# Editing a nanobody against an acyl carrier protein

The target is the acyl carrier protein of *Actinomadura viridis*, or possibly one domain of it.

Target sequence: MNGTPDGARDLGAQDLGTPDLGTLTAEVERIVTGGEPIDPRRPIGEQAAADSARMVELAIVLEDELGAELPDDADLRTLSVADLLALLP

Starting nanobody, numbered sequentially rather than by an antibody scheme: QVQLQESGGGLVQAGGSLRLSCTYSGQTFNVPKMGWFRQAPGKERETVATIVFAVGKPQYADAVKGRFTISRDNAKDTVYLEMNSLKPEDTAVYYCASLVVLDEYTEETNWGQGTQVTVSS

Predicted structure:
């Protein structure tokens, strides 16, 4: 295990008010898969037949509630939950 | 384990340029994001630049916008930081870091050992 240098925020779990990986995974499961488990390392579209309405709801939650900066015209189905975590501030 | 190796640091005069490299090896799948951080003596480490691989869009600290560029060479498993118009206040140890997602519950940030950049006036 590499030592963590002092004073820096890391690239992963965000400070105050942002979800960790497990919480984000659960939220995507709630919105997109209807509660079925999802592997955070694989693209969402490979794991769920999510229609446009569910994907729009996910985008709204990500941008409006979580502060994500989503790519213009991105199809979130091509992204994994890990990719979504990386997009959170 | 993801292993990070920084290189390219050194001594440069103000106004000069350096290119830092961070090669990542080991288990390199599931690395959605990498970044560069720096720490000057007596100060807290700060974010310099990050890149989210799936979207290719970089983000920069205000202090380095327009002067520094982060980029990725996917074929070489390497992330670069091109630093131009260097100023003495850019003097710091620069660290590469990667976000690694291991499973539904586990993410971690792996850190490199750091490379010294010194900008003389």
């Amino acid at each position: 295990m590499n030592g963590t240098p002092d004073g820096a925020r890391d690239l992963g779990a965000q400070d105050l008010g942002t979800p960790d990986l497990g919480t984000l995974t659960a939220e995507v499961e709630r919105i997109v898969t209807g509660g079925e488990p999802i592997d955070p390392r694989r693209p969402i579209g490979e794991q769920a037949a999510a229609d446009s309405a569910r994907m729009v709801e996910l985008a709204i939650v990500l941008e409006d509630e979580l502060g994500a900066e989503l790519p213009d015209d991105a199809d979130l189905r091509t992204l994994s939950v890990a990719d979504l975590l990386a997009l959170l501030p | 384990q993801v292993q990070l190796q920084e290189s390219g640091g050194g001594l440069v005069q103000a106004g000069g340029s350096l290119r830092l490299s961070c090669t990542y090896s080991g288990q390199t799948f599931n690395v959605p994001k990498m970044g560069w951080f720096r720490q000057a003596p007596g100060k807290e480490r700060e974010t310099v630049a990050t890149i989210v691989f799936a979207v290719g869009k970089p983000q920069y600290a205000d202090a380095v916008k327009g002067r520094f560029t982060i980029s990725r060479d996917n074929a070489k498993d390497t992330v670069y930081l091109e630093m131009n118009s260097l100023k003495p206040e850019d003097t710091a140890v620069y660290y590469c870091a990667s976000l690694v997602v291991l499973d539904e519950y586990t993410e971690e940030t792996n850190w490199g050992q750091g490379t010294q950049v010194t900008v003389s006036s």

Every structure and outcome here is a computed view of the interface, not a laboratory measurement.

## Ala54 to Arg and Leu99 to Asp

This variant is predicted to bind far more weakly than its parent, the starting nanobody. In the parent, Ala54 in CDR2 rests against target Asp83, and Leu99 in CDR3 against target Ala86. The variant has no reliable placement, so its contacts are unknown. Arginine could pair with Asp83 in principle, but its bulk, or a new charge beside nonpolar Ala86, may be hard to accommodate.

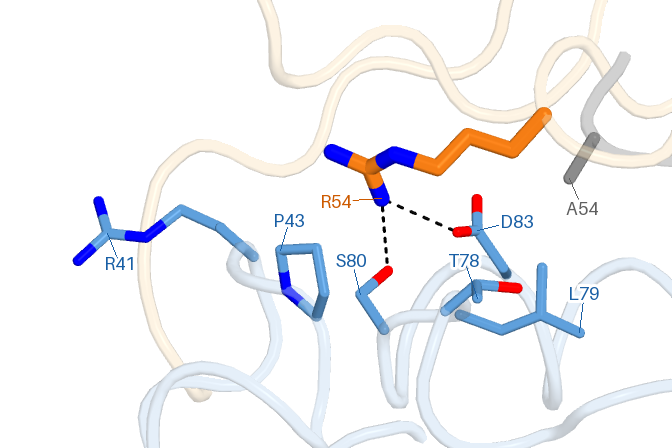
Ala54 to Arg near target Asp83 and Leu79, with the old side chain gray, the new one orange and target residues blue. Dashes in these pictures mark polar contacts in a single prediction; the text goes by what most predictions agree on, which may be fewer bonds.

## Lys33 to Arg, Lys57 to Phe and Glu104 to Asp

With these edits, the modelled interaction is greatly weakened. The parent's Lys33, in CDR1, lies against target Ala86 and hydrogen-bonds to its backbone. Glu104 touches target Pro40, while Lys57 has no regular partner. No trustworthy complex emerges to show which change matters.

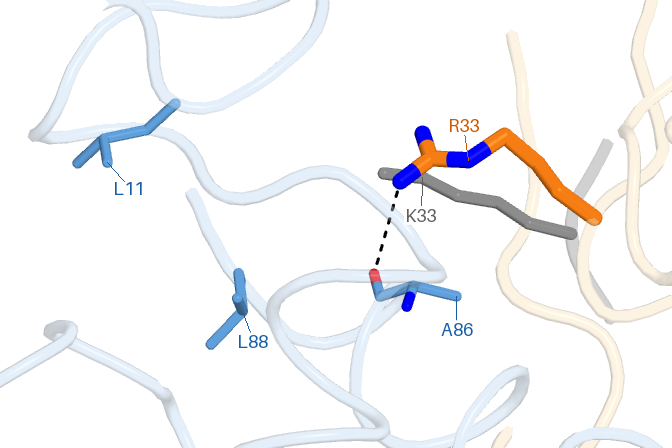
Lys33 to Arg, with target Ala86 and Leu88.

## Gln59 to His, Leu102 to Tyr, Asp103 to Ile and Glu107 to Leu

The predicted effect on binding is unfavorable. In the parent, Leu102's backbone hydrogen-bonds to target Arg41, and Glu107 leans on target Leu21 and Leu85. Gln59 and Asp103 only graze the target. The variant's position is uncertain, though so many CDR3 changes could reshape the loop.

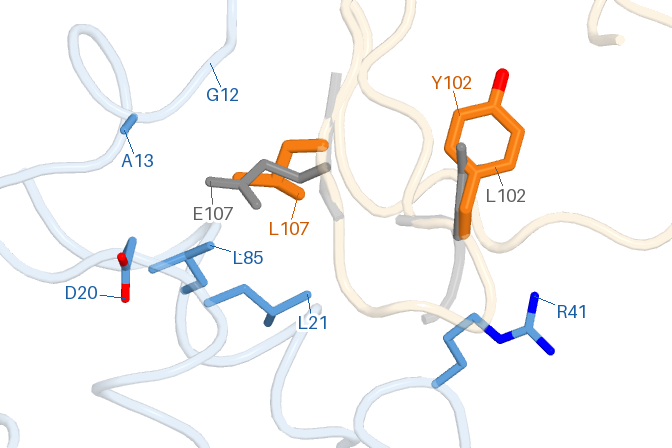
Glu107 to Leu and Leu102 to Tyr, with target Leu21, Arg41 and Leu85.

## Pro32 to Ile and Lys33 to Arg

Against the parent, this pair is predicted to be far worse. Pro32 sits on Ala82 and Ala86 of a target helix, next to Lys33's hydrogen bond. Both replacements keep the broad chemistry, one nonpolar and one positive, and without a dependable model of the complex the drop goes unexplained.

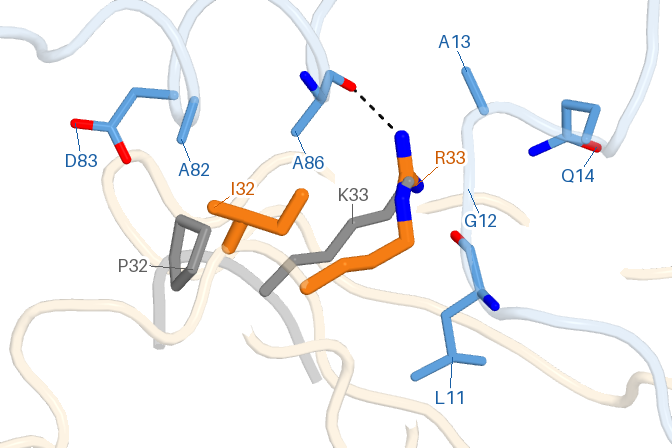
Pro32 to Ile and Lys33 to Arg, with target Ala82, Asp83 and Ala86.

## Pro32 to Ile, Lys33 to Arg and Lys57 to Phe

Predicted binding goes sharply down. This is the previous pair plus an aromatic ring at CDR2 position 57, where lysine makes no lasting contact. The ring does not rescue the pair, and the placement is again unresolved.

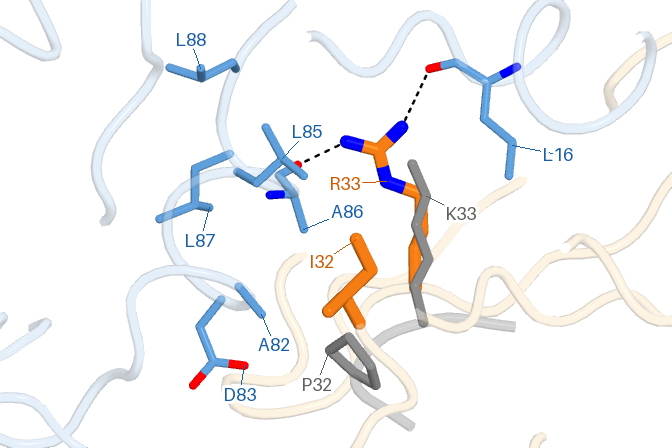
Pro32 to Ile and Lys33 to Arg, with target Ala82, Ala86 and Leu88.

## Pro32 to Ser, Leu99 to Pro and Thr109 to Ile

This binder is expected to bind more weakly than the parent. Pro32 and Leu99 both cover target Ala86, and Thr109 meets target Leu11. The new contacts cannot be read reliably, but serine offers less nonpolar surface and proline may constrain the base of CDR3.

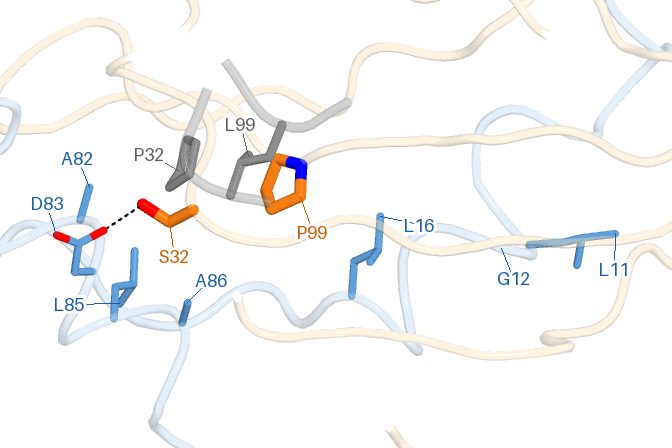
Pro32 to Ser and Leu99 to Pro, with target Ala82, Leu85 and Ala86.

## Pro32 to Ala, Thr50 to Val and Val55 to Ile

Here the computed interaction is weakened. The parent's Val55 presses against target Pro71, while Thr50 has no steady partner. Alanine might cover target Ala82 and Ala86 less well than proline, but the variant finds no convincing position to support that guess.

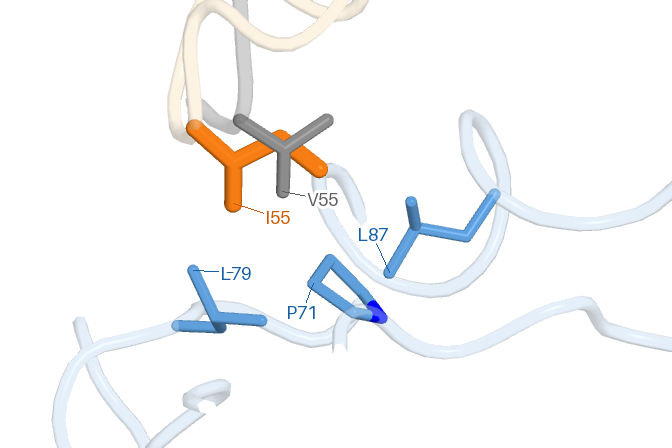
Val55 to Ile, with target Pro71, Leu79 and Leu87.

## Asn30 to Leu, Pro32 to Val and Thr50 to Trp

The predicted effect is about neutral, so the parent stays. Leu30 lies against target Arg41 as asparagine did, Val32 keeps target Ala82 and Ala86 covered, and Trp50 makes no lasting contact. Elsewhere, Leu99 reaches target Leu85, while Glu104 comes near the like-charged target Asp39. These small changes may offset each other.

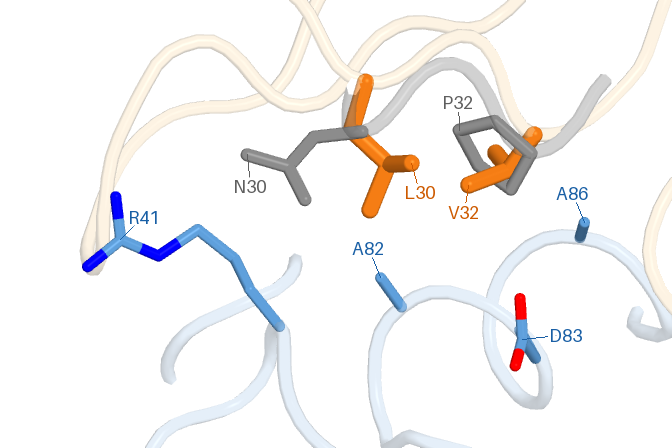
Pro32 to Val and Asn30 to Leu, with target Arg41, Ala82 and Ala86.

## Asn30 to Gly, Ser98 to His, Leu102 to Gly and Tyr105 to Met

This combination is modelled as far worse than the parent. Asn30 and Leu102 both meet target Arg41, Tyr105 brushes target Leu21, and Ser98 has no regular partner. The variant cannot be placed with confidence; the glycines may loosen both loops around Arg41.

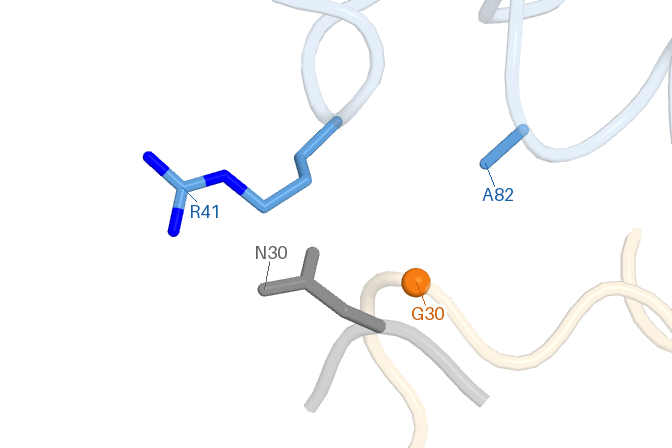
Asn30 to Gly, overlaid on the parent's pose, with target Arg41 and Ala82.

## Pro32 to Ile and Glu104 to Asp

Predicted binding moves neither clearly up nor down, and the parent stays. Ile32 takes over proline's contacts with target Ala82 and Ala86. The shorter Asp104 leaves target Pro40, which Tyr105 now touches. Asp103 gains a salt bridge to target Arg41 and Val55 reaches target Leu79, but Asn30 and Leu99 lose their packing. It looks like an even trade.

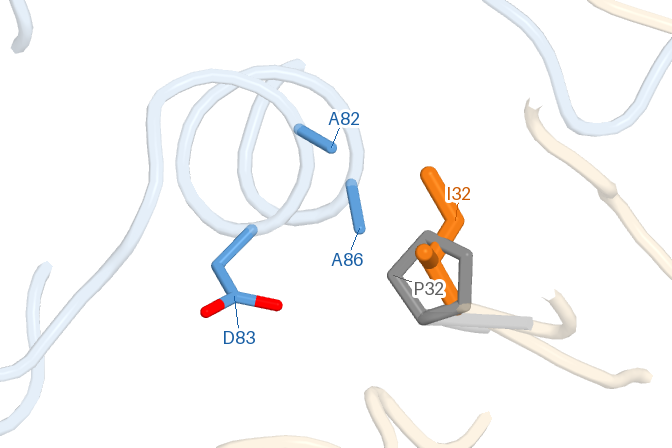
Pro32 to Ile, with target Ala82, Asp83 and Ala86.

## Pro32 to Ile, Lys57 to Phe, Val100 to Asp and Glu104 to Asp

This variant is predicted to bind more strongly and becomes the parent. Unlike the lysine, Phe57 settles against target Glu69 and Pro71; aromatic rings often pack well on proline. Ile32 still covers target Ala82 and Ala86, and neither new aspartate makes steady contact. Lys33 adds a hydrogen bond to target Leu88's backbone, Asn30 trades packing for a hydrogen bond to target Arg41, and Val55 reaches target Leu79, while Leu99 leaves Ala86.

Only Phe57 and Asp100 separate this from the previous variant. The ring is the more visible explanation, but their effects are not isolated.

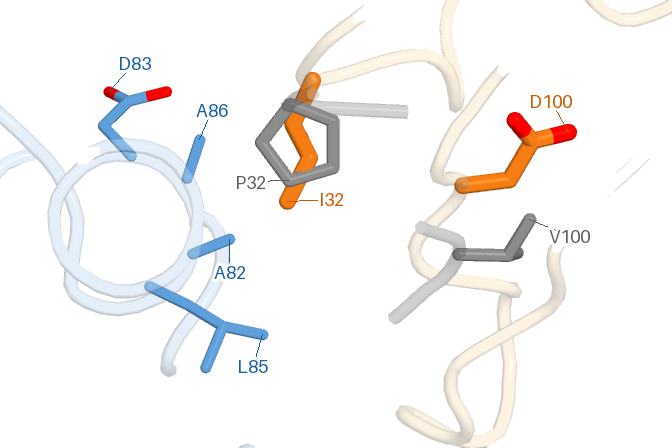
Pro32 to Ile and Val100 to Asp, with target Ala82, Leu85 and Ala86.

## Lys33 to Arg and Gly56 to Asp

The modelled interaction is strengthened, and both edits are carried forward. Arg33 bonds to the backbone of target Ala86 and Leu88 just as lysine did, and Asp56, like glycine, has no steady partner. The contacts therefore don't explain the gain. Arg33 also appeared in variants that fared badly, so its value seems to depend on context.

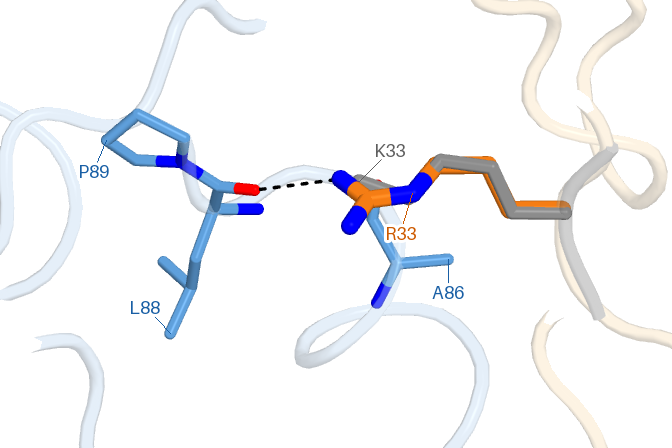
Lys33 to Arg, with target Ala86, Leu88 and Pro89.

## Phe57 to Ile, Val101 to Gln, Asp103 to Ser and Tyr105 to Trp

The expected effect is strongly unfavorable. Besides Phe57's ring, the edits replace much of CDR3's grip: Val101 against target Leu21, Arg41 and Ala82, Asp103's salt bridge to Arg41, and Tyr105, which hydrogen-bonds to target Asp39 and lies on Pro40 and Arg41. No credible complex results, perhaps because so much changes at once.

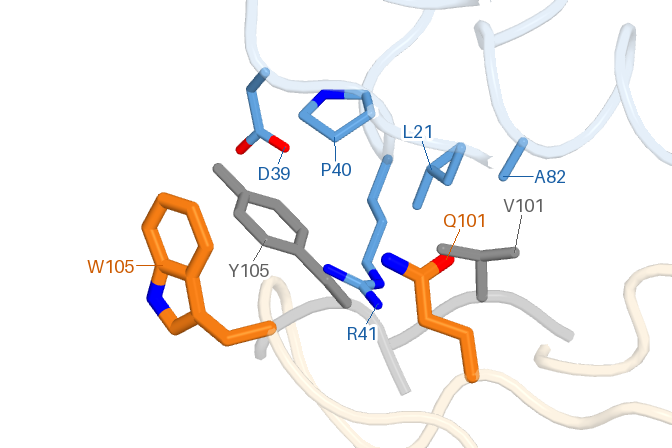
Tyr105 to Trp and Val101 to Gln, with target Asp39, Pro40 and Arg41.

## Arg33 to Leu, Ala54 to Val, Gln59 to His and Leu102 to Asn

Compared with the parent, the prediction is far worse. Leu33 still touches target Ala86, but its side chain cannot hydrogen-bond, and the links to the Ala86 and Leu88 backbone vanish. Asn102 loses the backbone bond to target Arg41. Val54 stays on target Asp83 and His59 remains peripheral, while Val55 slips off target Pro71 and Leu79. The losses around positions 33 and 55 are plausible causes.

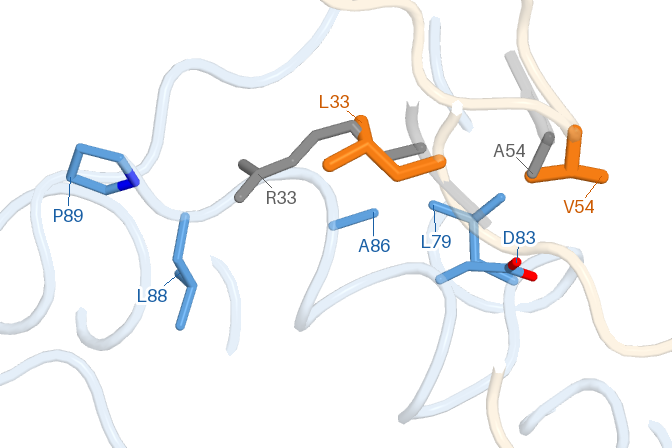
Arg33 to Leu and Ala54 to Val, with target Asp83, Ala86 and Leu88.

## Phe29 to Tyr, Ile32 to Thr, Val55 to Ala and Asp103 to Ser

Computed binding falls steeply, and the placement becomes unreliable. Phe29 only skims target Arg41, but the other edits alter firmer contacts. Threonine brings polarity to target Ala82 and Ala86, alanine offers less to target Pro71 and Leu79, and serine cannot form a salt bridge with Arg41. Any of these could contribute.

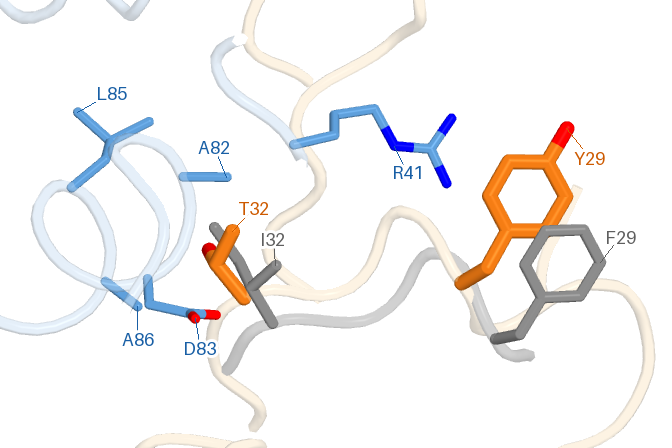
Ile32 to Thr and Phe29 to Tyr, overlaid on the parent's pose, with target Arg41, Ala82 and Ala86.

## Val55 to Leu, Phe57 to Ile and Tyr105 to Leu

This binder is predicted to bind far more weakly, in a shifted position. Leu55 adds target Leu87 to its contacts, but Ile57 keeps only target Pro71, losing Glu69. Leu105 stays on target Pro40 and Arg41 without tyrosine's hydrogen bond to Asp39. Aliphatic side chains may be poor substitutes for these rings.

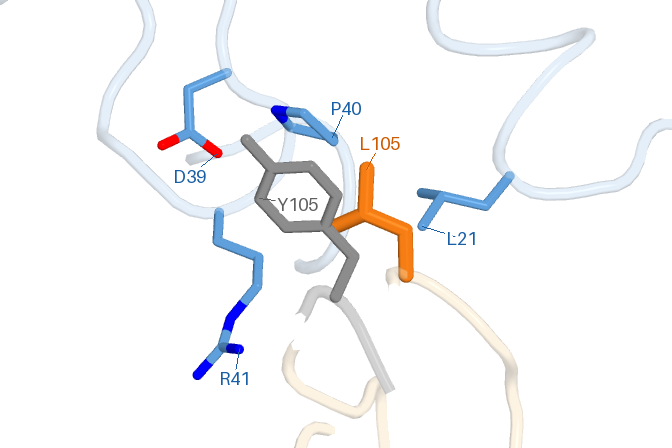
Tyr105 to Leu, with target Asp39, Pro40 and Arg41.

## Leu102 to Val, Thr106 to Ser and Glu107 to Ala

With this CDR3, the predicted interaction is strengthened, giving a new parent. Glu107 touched target Leu21 and Leu85 and hydrogen-bonded to Leu21's backbone, but also sat near the negative target Asp20. Ala107 merely grazes Leu85. Val102 gives up the backbone bond to target Arg41, and Ser106 now brushes Leu21.

The binder shifts: Asp104 takes over the Arg41 salt bridge from Asp103 and meets target Pro40, though close to target Asp39. Tyr105 loses its bond to Asp39, and Val101 leaves Leu21. Relieved repulsion at Asp20 may help, but no single edit can be credited.

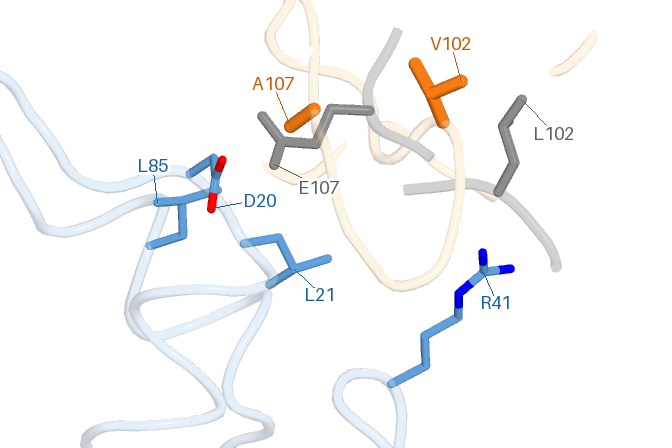
Glu107 to Ala and Leu102 to Val, with target Asp20, Leu21, Arg41 and Leu85.

## Asn30 to Ser and Val55 to Ile

The computed effect is roughly neutral, and neither edit is kept. Ser30 drops asparagine's faint contact with target Arg41. Ile55 holds target Pro71 but loses Leu79, while Phe57 picks up target Leu87, possibly compensating.

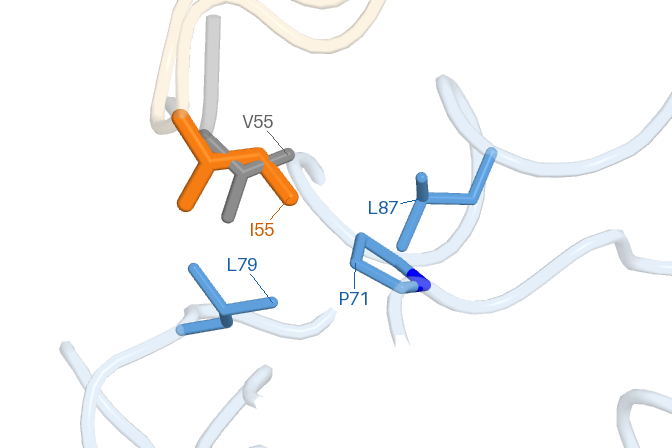
Val55 to Ile, with target Pro71, Leu79 and Leu87.

## Phe29 to Asp, Val31 to Met and Pro58 to Thr

This variant is modelled as far worse than the parent. None of these positions steadily touches the target, before or after. Yet the binder shifts, and Val55 loses target Leu79, despite new contacts such as a hydrogen bond from Gln59 to target Glu69. Phe29 and Pro58 may support the shapes of their loops.

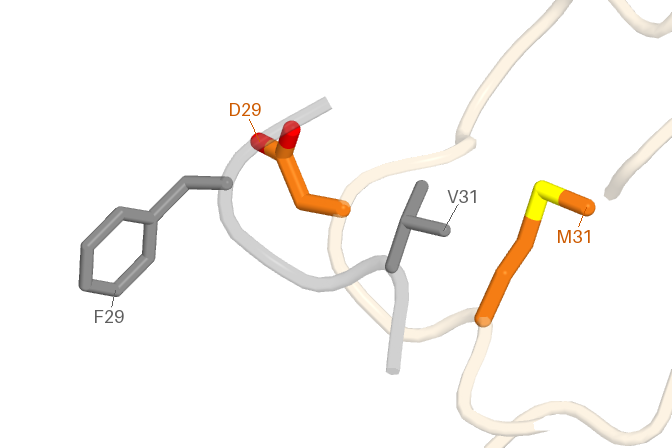
Phe29 to Asp and Val31 to Met, with no target residue close enough to draw.

## What the predictions favor

The best design is the Val102, Ser106 and Ala107 variant, which inherits Ile32, Arg33, Asp56, Phe57, Asp100 and Asp104. It is predicted to bind far better than the start, with a confidently modelled interface.

Final sequence: QVQLQESGGGLVQAGGSLRLSCTYSGQTFNVIRMGWFRQAPGKERETVATIVFAVDFPQYADAVKGRFTISRDNAKDTVYLEMNSLKPEDTAVYYCASLDVVDDYSAETNWGQGTQVTVSS

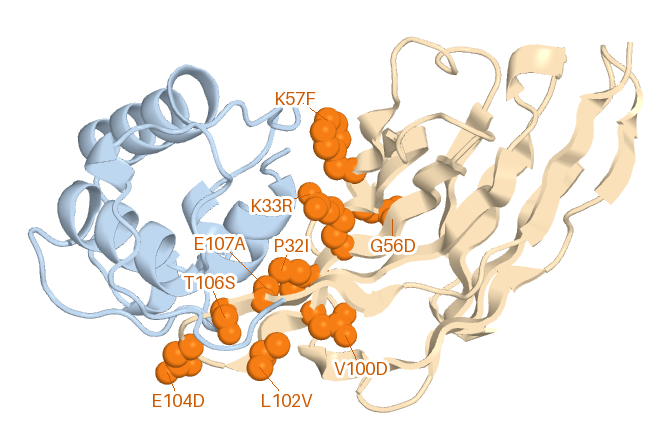
The final complex, with the target pale blue, the binder pale orange and side chains that differ from the start as orange spheres.

In CDR1, the predictions favor a nonpolar residue at 32 (Ile, Val or Pro) over target Ala82 and Ala86. Position 33 suits a long, positive hydrogen-bond donor that reaches the backbone of target Ala86 and Leu88.

In CDR2, they favor Val52 against target Ala86 and Leu87, a small Ala54 by target Asp83, Val or Ile at 55 on target Pro71, and an aromatic ring at 57 across target Glu69 and Pro71.

In CDR3, Val101 and a salt-bridging Asp104 hold target Arg41, Tyr105's backbone bonds to target Leu21 and Gly22, and a small, neutral residue at 107 avoids repelling target Asp20.

Most edits came in groups, so the warnings are tentative. The predictions disfavor polar residues at 32, losing the donor at 33, enlarging 54, replacing the rings at 57 and 105, and disturbing likely loop supports such as Phe29 and Pro58.